# Editing a minibinder against an NTP-PPase-like protein

The binder covered a mostly helical patch on its target, an NTP-PPase-like protein. The patch ran from a loop bearing Leu69, Tyr70 and His72 into a helix presenting Ala73, Pro75, Ile76, Val77, Glu79, Thr80 and His81, with Lys61 and Ile63 nearby. All structures and binding effects here are a prediction model's presumably sensible estimates, not measurements.

Target sequence: MCKTTDIIDTRLWQKLSARIHKASVSKGFWDEDHPLNHCIMLVVCELCEAIDADRKGRYAKKIVAIDQLYDHAFPIVYETHIKGSVEEELADTAMRLLDIIARMGWVIDDIVRPSCVSFSNYGSFPLLCYSITEDLVCREFGDRYAVLWAFYKVLAIAYQYDIDLLEYIELKMRYNKHRPKLHGRRY

Starting 69-residue binder: MSEEEKKEKREIPEELKRYHEAAKKYPKVKKDPKIREKVIDFILPLLMSNYPNADEKELRNTLRILLAQ

In silico complex, binder last:
């Protein structure tokens, strides 16, 4: 059942959203404006990567004392044990949603995360991702609601799977510091 | 040979391959033996945690060879 400990720390996530967007801008991702449908499809790509990782059983190895990793060891350990994992792809999904939220200037409201009870009837990991995709495509209650609700659902999936999403977002941000503009891609 | 040891024999080469492929992207590890050795100091405990029957000295020597390539 949902408890008071499930309340989202909206100030933390709002600040992280701003940090993510600043990093995204610095890497050139917003040198061109992109319509929301473009951004949503990149979120859907991350969800598809998460599904592929899950069906292959590719879950990240827990790394003791990650904050103590020597700078030259960190990206090698990250690529060996975290890259391509469900944890990474869910972190990527969340980061893309938080980037949109900051870009649009939307406020993250103080609400309770969807509980695992709200997802229990969907069954499999692909069905959970389908639910998020449906929200993002349909946007029944508008753009802001759809993106925020998708973000809350990503948090709920992470909770159900015992994934410390915040930790993997921070690891990804450290990893991205080593990467070129646009992470070496066209967009 | 135990089932655990058979699994280690299958998996260790693949994990070392992943470390090698990752390390290729970081020329300082290839070029500088001091950086390389320090990187190995962080990698080797992770391998030993996963593969407790592996020979630590042999793994270190293998990592030295791989990460210098």
């Amino acid at each position: 059942m949902c408890k008071t400990t499930d309340i989202i720390d909206t100030r933390l996530w709002q600040k992280l959203s701003a940090r993510i967007h600043k990093a995204s801008v610095s890497k050139g991702f917003w040198d061109e404006d992109h319509p929301l449908n473009h951004c949503i499809m990149l979120v859907v790509c991350e969800l598809c990567e998460a599904i592929d990782a899950d069906r292959k059983g590719r879950y990240a190895k827990k790394i003791v004392a990650i904050d103590q990793l020597y700078d030259h060891a960190f990206p090698i350990v990250y690529e060996t044990h975290i890259k391509g994992s469900v944890e990474e792809e869910l972190a990527d999904t969340a980061m893309r949603l938080l980037d949109i939220i900051a870009r649009m200037g939307w406020v993250i409201d103080d609400i309770v995360r969807p509980s695992c009870v709200s997802f229990s009837n969907y069954g499999s990991f692909p069905l959970l991702c389908y639910s998020i995709t449906e929200d993002l495509v349909c946007r029944e209650f508008g753009d802001r609601y759809a993106v925020l609700w998708a973000f809350y659902k990503v948090l709920a999936i992470a909770y159900q799977y015992d994934i410390d999403l915040l930790e993997y977002i921070e690891l990804k941000m450290r990893y991205n510091k080593h990467r070129p503009k646009l992470h070496g891609r066209r967009y | 040979m135990s089932e655990e040891e058979k699994k280690e024999k299958r998996e260790i080469p693949e994990e070392l391959k992943r470390y090698h492929e990752a390390a290729k992207k970081y020329p300082k590890v290839k070029k500088d033996p001091k950086i390389r050795e320090k990187v190995i100091d962080f990698i080797l405990p992770l391998l030993m945690s996963n593969y407790p029957n592996a020979d630590e000295k042999e793994l270190r020597n293998t990592l030295r060879i791989l990460l210098a390539q």

Edited residues always belong to the binder, and their contact partners to the target. Each step was compared with the current lead, initially the starting design.

## The target helix and the loop before it

Step 1 was Ala22Arg+Phe42Tyr. Ala22, in binder helix 1, touched Ile76 and Glu79, while Phe42, in helix 3, lay against Leu69, Tyr70 and Ala73. The variant ranked far worse and could not be placed reliably on the target. Arginine may have been too bulky, but either edit could have been responsible.

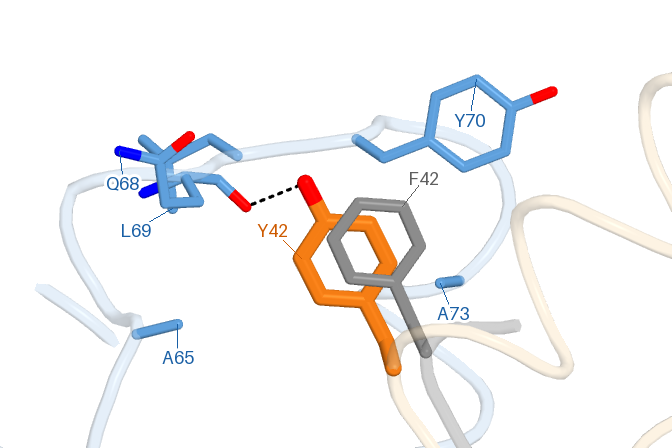
Phe42Tyr near target Leu69, Tyr70 and Ala73, with the old side chain gray, the new one orange and target residues blue. Only one of the repeated predictions is pictured each time, with dashes for its possible hydrogen bonds; some don't hold up in repeat predictions, and the text doesn't count them.

Glu15Asn+Ala22Met, step 2, changed a glutamate that touched and hydrogen-bonded to His81, plus the alanine beside Ile76. Predicted binding was greatly reduced, and the binding mode became uncertain. Asparagine might have fallen short of His81, or methionine might have crowded the helix.

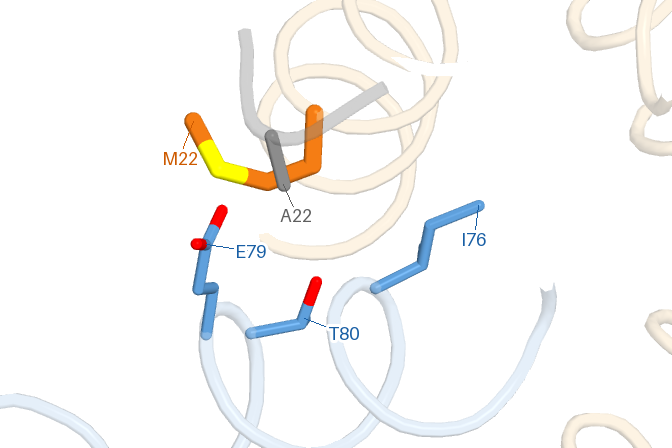
Ala22Met beside target Ile76, Glu79 and Thr80.

Step 3, Ile35Thr+Leu46Asp, replaced helix 3 residues resting on His72 and Val77, respectively. It came out far behind in the prediction, without a dependable complex. Both edits removed hydrophobic surface, and a charge against valine would plausibly be costly.

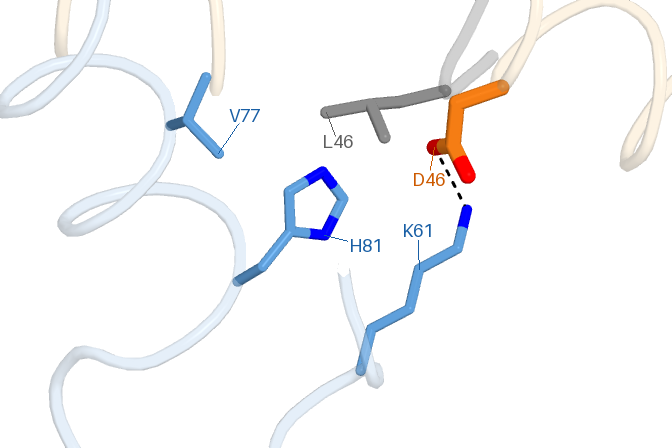
Leu46Asp near target Lys61, Val77 and His81.

In step 4, Tyr19Trp altered a helix 1 residue that spanned Ile76, Val77, Thr80 and His81 and hydrogen-bonded to that histidine. This alone was predicted to impair binding severely, leaving the placement unresolved. An aromatic ring was apparently not enough, as tryptophan is wider and lacks the hydroxyl.

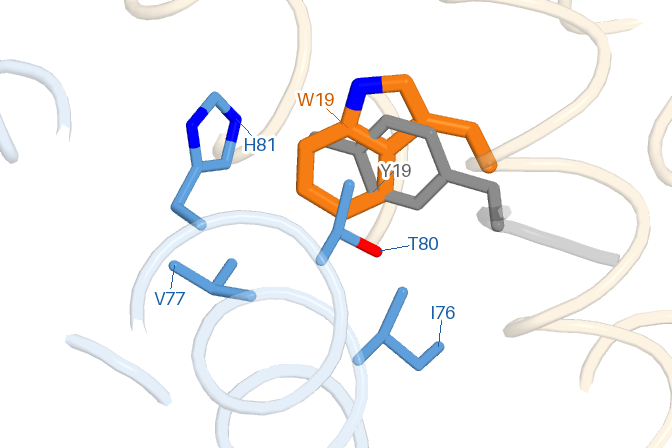
Tyr19Trp with target Ile76, Val77, Thr80 and His81.

Ala22Ser+Tyr26Val followed in step 5. Ala22 adjoined Ile76 and Glu79, and Tyr26, in a binder loop, covered Pro75, Ile76 and Glu79, hydrogen-bonding to the last. The result was expected to be a much weaker binder and had no trustworthy pose. Valine could supply neither the ring nor the bond, though serine's polarity may also have mattered.

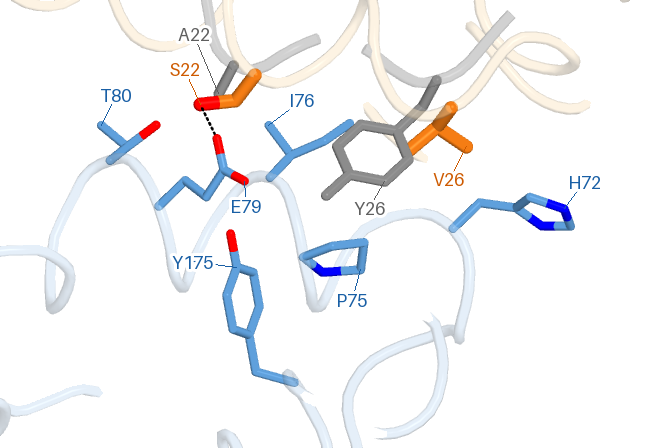
Tyr26Val+Ala22Ser near target Pro75, Ile76 and Glu79.

## Around Ile76, Val77 and His81

Step 6 combined Leu46Ile+Ser49Asn. Leu46 touched Val77, and Ser49 had no consistent partner. Predicted binding was improved, and this became the current lead. Ile46 reached Ile63 and His81 as well as Val77, Asn49 made no lasting contact, and the binder's Asn50 left Lys61. Isoleucine's branching probably suited this hydrophobic spot, although neither edit was tested alone.

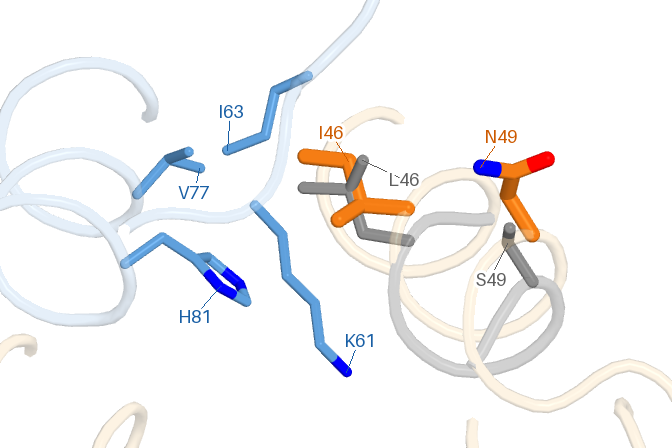
Leu46Ile+Ser49Asn with target Lys61, Ile63, Val77 and His81.

Ala22Gln, step 7, lengthened the side chain facing Ile76 and Glu79. It ranked much worse. Glutamine kept both partners, while the binder's Lys25 stopped packing against Glu79. With the earlier substitutions here, this suggested a tight site suited to a small nonpolar residue.

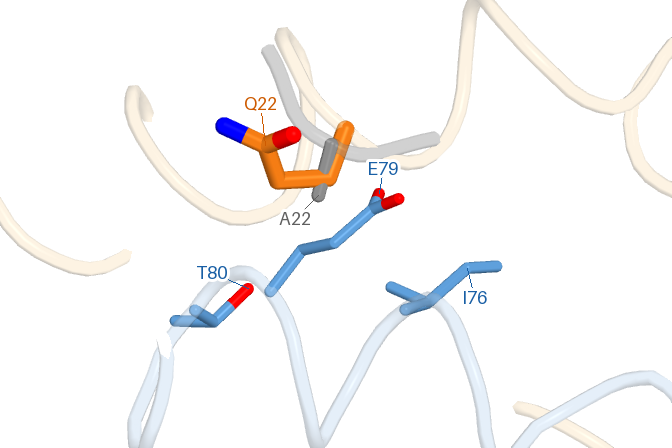
Ala22Gln beside target Ile76, Glu79 and Thr80.

Step 8, Glu15Leu, removed the carboxylate bonded to His81. Predicted binding was essentially unchanged, so the lead stayed. Leucine lay against Thr80 and His81, and the binder's Val29 met Ile76, perhaps offsetting the lost bond. Lys25 again lost its packing with Glu79, so that loss hardly explained step 7.

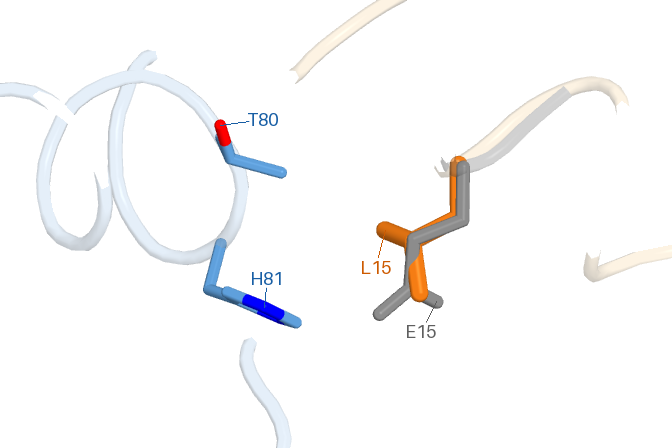
Glu15Leu near target Thr80 and His81.

Step 9, Tyr19Ile+Tyr26Phe, changed both tyrosines flanking Ile76, which were bonded to His81 and Glu79, respectively. The pair came out far behind in the prediction. Ile19 retained only Thr80, and Phe26 kept Pro75 and Ile76 but lost Glu79. New contacts from binder Glu15 to Thr80 and Ile43 to Ile76 apparently could not replace the lost packing and hydrogen bonds.

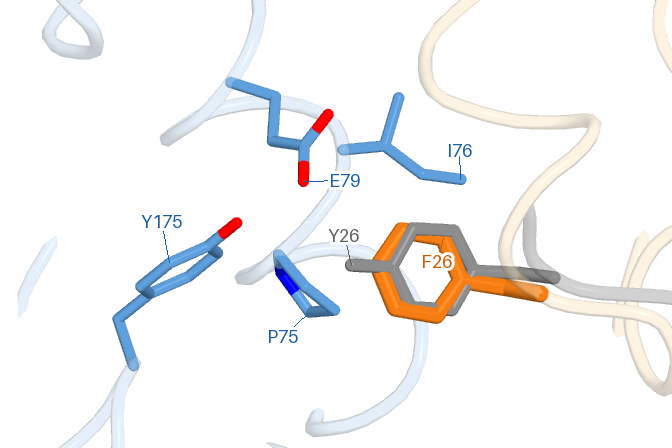
Tyr26Phe with target Pro75, Ile76 and Glu79.

In step 10, Ile35Ser+Ile46Met replaced the isoleucine on His72 and the one against Ile63, Val77 and His81. It was predicted to impair binding heavily, and no convincing arrangement emerged. As in step 3, position 35 had turned polar while position 46 changed, so their effects remained entangled.

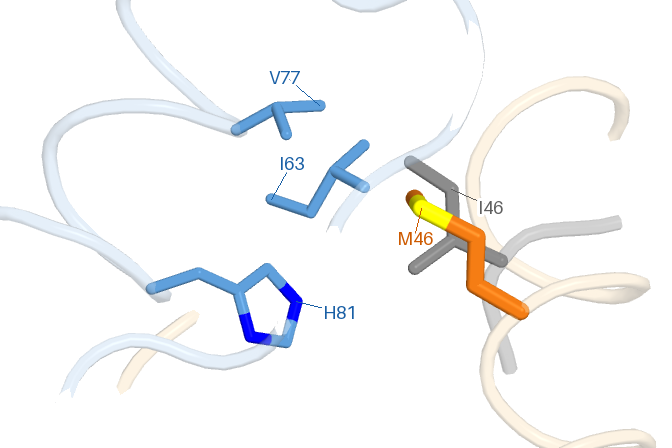
Ile46Met near target Ile63, Val77 and His81.

Arg18Tyr, step 11, changed a helix 1 residue that only grazed Thr80. A much weaker binder was expected. Tyrosine settled against Thr80, but binder Glu15 lost its bond to His81, Ala23 left Ile76, and Lys25 no longer lay against Glu79. The rigid ring may have shifted helix 1.

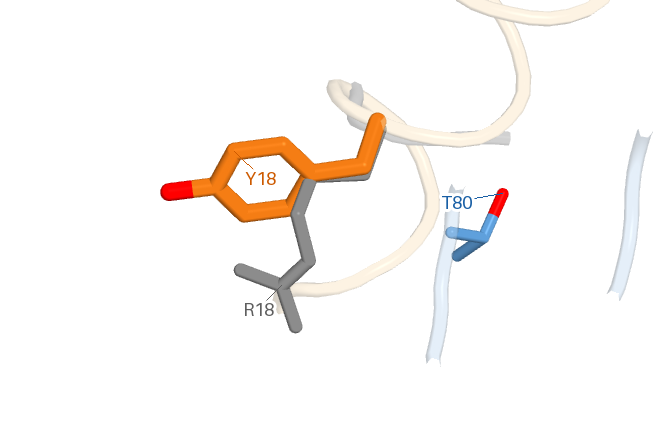
Arg18Tyr beside target Thr80.

Step 12, Tyr19Thr+Tyr26Asn, put small polar residues in place of the rings covering the stretch from Pro75 to His81. Predicted binding was sharply reduced, with no reliable docking. The short side chains probably could not combine packing with hydrogen bonding as the tyrosines had.

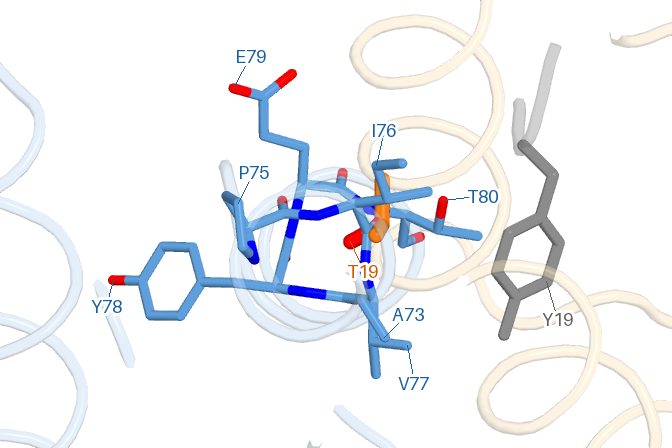
Tyr19Thr, with the variant overlaid on the earlier design's pose, near target Ile76, Val77 and Thr80.

## The Tyr70 loop and the interface margins

Step 13 was Phe42Asp, at a ring that touched Leu69 and Tyr70 in the current lead. It came out ahead in the prediction and was carried forward. Aspartate contacted Leu69 and Ala73 and hydrogen-bonded to the Tyr70 backbone. Loops often expose backbone NH groups, and satisfying one probably outweighed losing the ring.

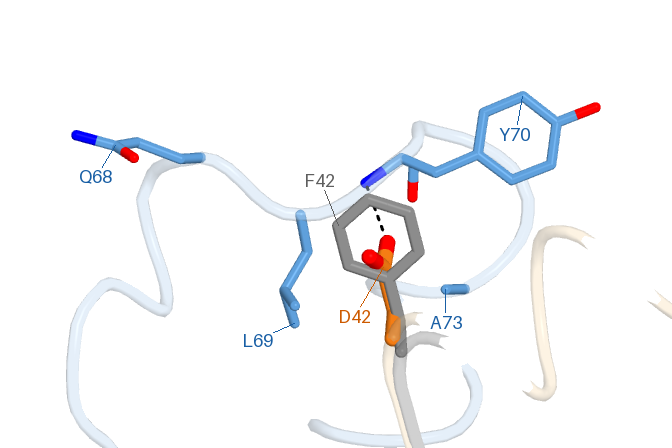
Phe42Asp with target Leu69, Tyr70 and Ala73.

Tyr26Asn+Asp42Met, step 14, changed that backbone-bonded aspartate and the tyrosine over Pro75, Ile76 and Glu79. It ranked worse. Asn26 traded those partners for a hydrogen bond to His72, and Met42 touched Leu69, Tyr70 and Ala73 without the backbone bond. Binder Arg18 also approached the like-charged target Arg58. Any of these changes could have contributed.

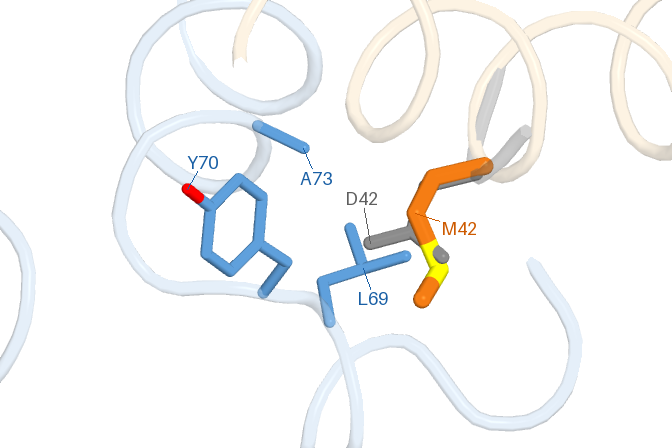
Asp42Met near target Leu69, Tyr70 and Ala73.

Step 15, Lys6Leu, involved a helix 1 position with no regular target partner. It ranked about level and was not kept. Leucine also stayed off the interface, presumably explaining the lack of effect.

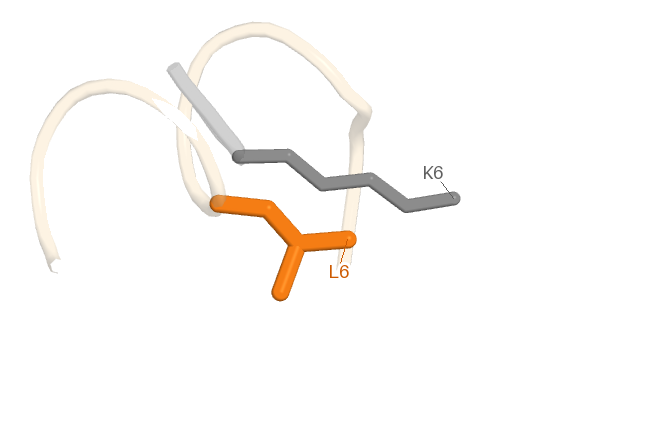
Lys6Leu, with no target residue close enough to draw.

In step 16, Ala23Tyr+Lys38Tyr replaced an alanine on Ile76 and a helix 3 lysine lying along Tyr70. Predicted binding was strongly reduced. Tyr23 still touched Ile76, whereas Tyr38 held no stable contact. Crowding at position 23 or losing the lysine's packing could have been the cause.

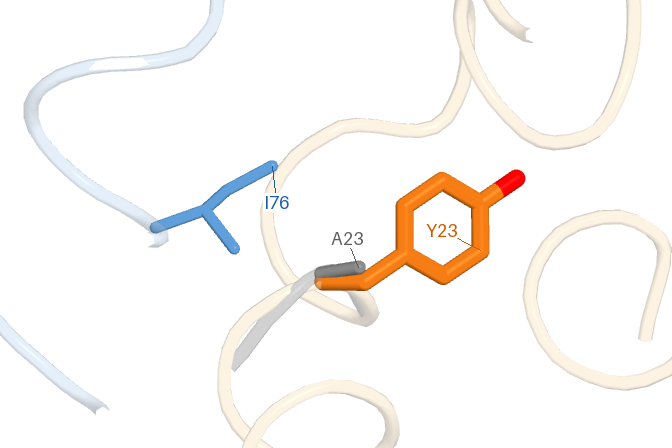
Ala23Tyr beside target Ile76.

Step 17, Arg18Met+Ile40Val, changed the arginine skimming Thr80 and a helix 3 residue without a persistent partner. The prediction showed little difference, and the lead remained. Met18 rested on Thr80, and Val40 gained no partner. Flexible methionine seemed easier to accommodate than tyrosine had been.

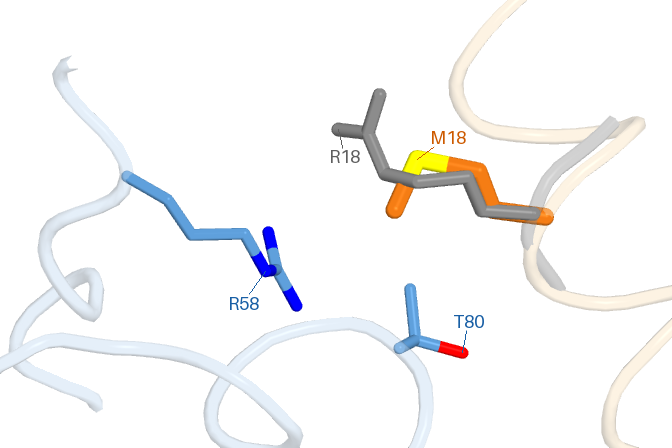
Arg18Met near target Arg58 and Thr80.

Step 18, Arg18Met+Lys28Ala, paired the same edit beside Thr80 with one at a helix 2 lysine that brushed His72. Predicted binding was about the same, and neither edit was kept. Met18 again met Thr80, and Ala28 stayed marginal to His72, suggesting that these edge contacts added little.

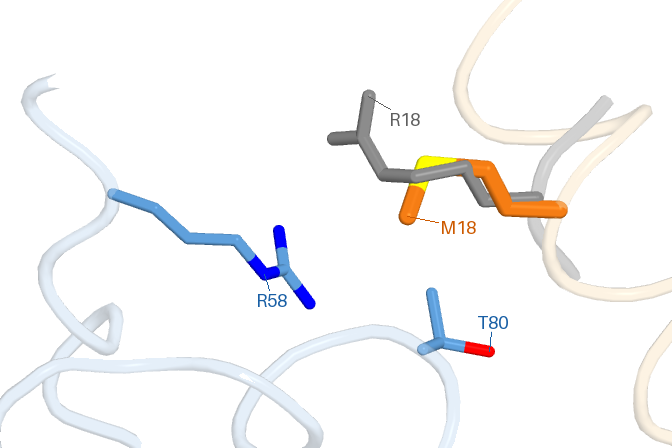
Arg18Met with target Arg58 and Thr80.

## The complete interface

The best design came from step 13 and carried Phe42Asp+Leu46Ile+Ser49Asn. It ranked far better than the start and had a confidently predicted interface, including salt bridges from binder Glu11 to Lys61 and Lys25 to Glu79.

Final sequence: MSEEEKKEKREIPEELKRYHEAAKKYPKVKKDPKIREKVIDDILPILMNNYPNADEKELRNTLRILLAQ

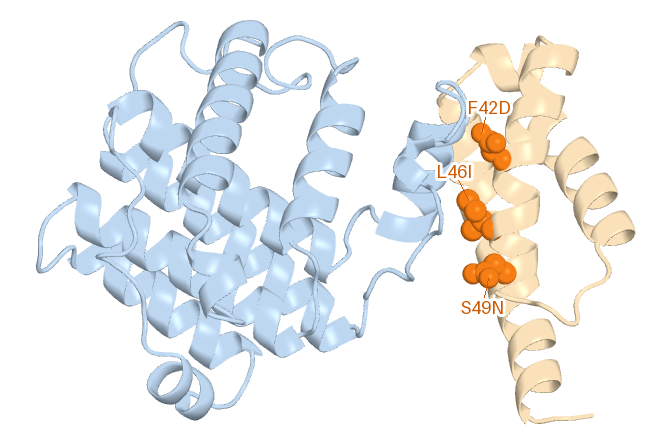
The final complex, with the target pale blue, the binder pale orange and side chains differing from the start as orange spheres.

Along the target helix, the predictions favored tyrosines at binder positions 19 and 26, covering Ile76 and hydrogen-bonding to His81 and Glu79. Between them, they favored alanine at 22 and, less certainly, at 23. The evidence for Tyr26 came only from paired edits.

On helix 3, they favored a short hydrogen-bond acceptor, aspartate, at 42 for the Tyr70 backbone, and probably isoleucine at 46 for Ile63, Val77 and His81. Ile35 on His72, Lys38 on Tyr70 and Val39 across that loop appeared worth retaining, though none was tested alone.

Positions 6, 15, 28 and 40 tolerated some change, as did 18 with methionine. The predictions argued against replacing either tyrosine, adding bulk beside Ile76, or putting a rigid ring at 18, and more tentatively against polar residues at 35 or 46.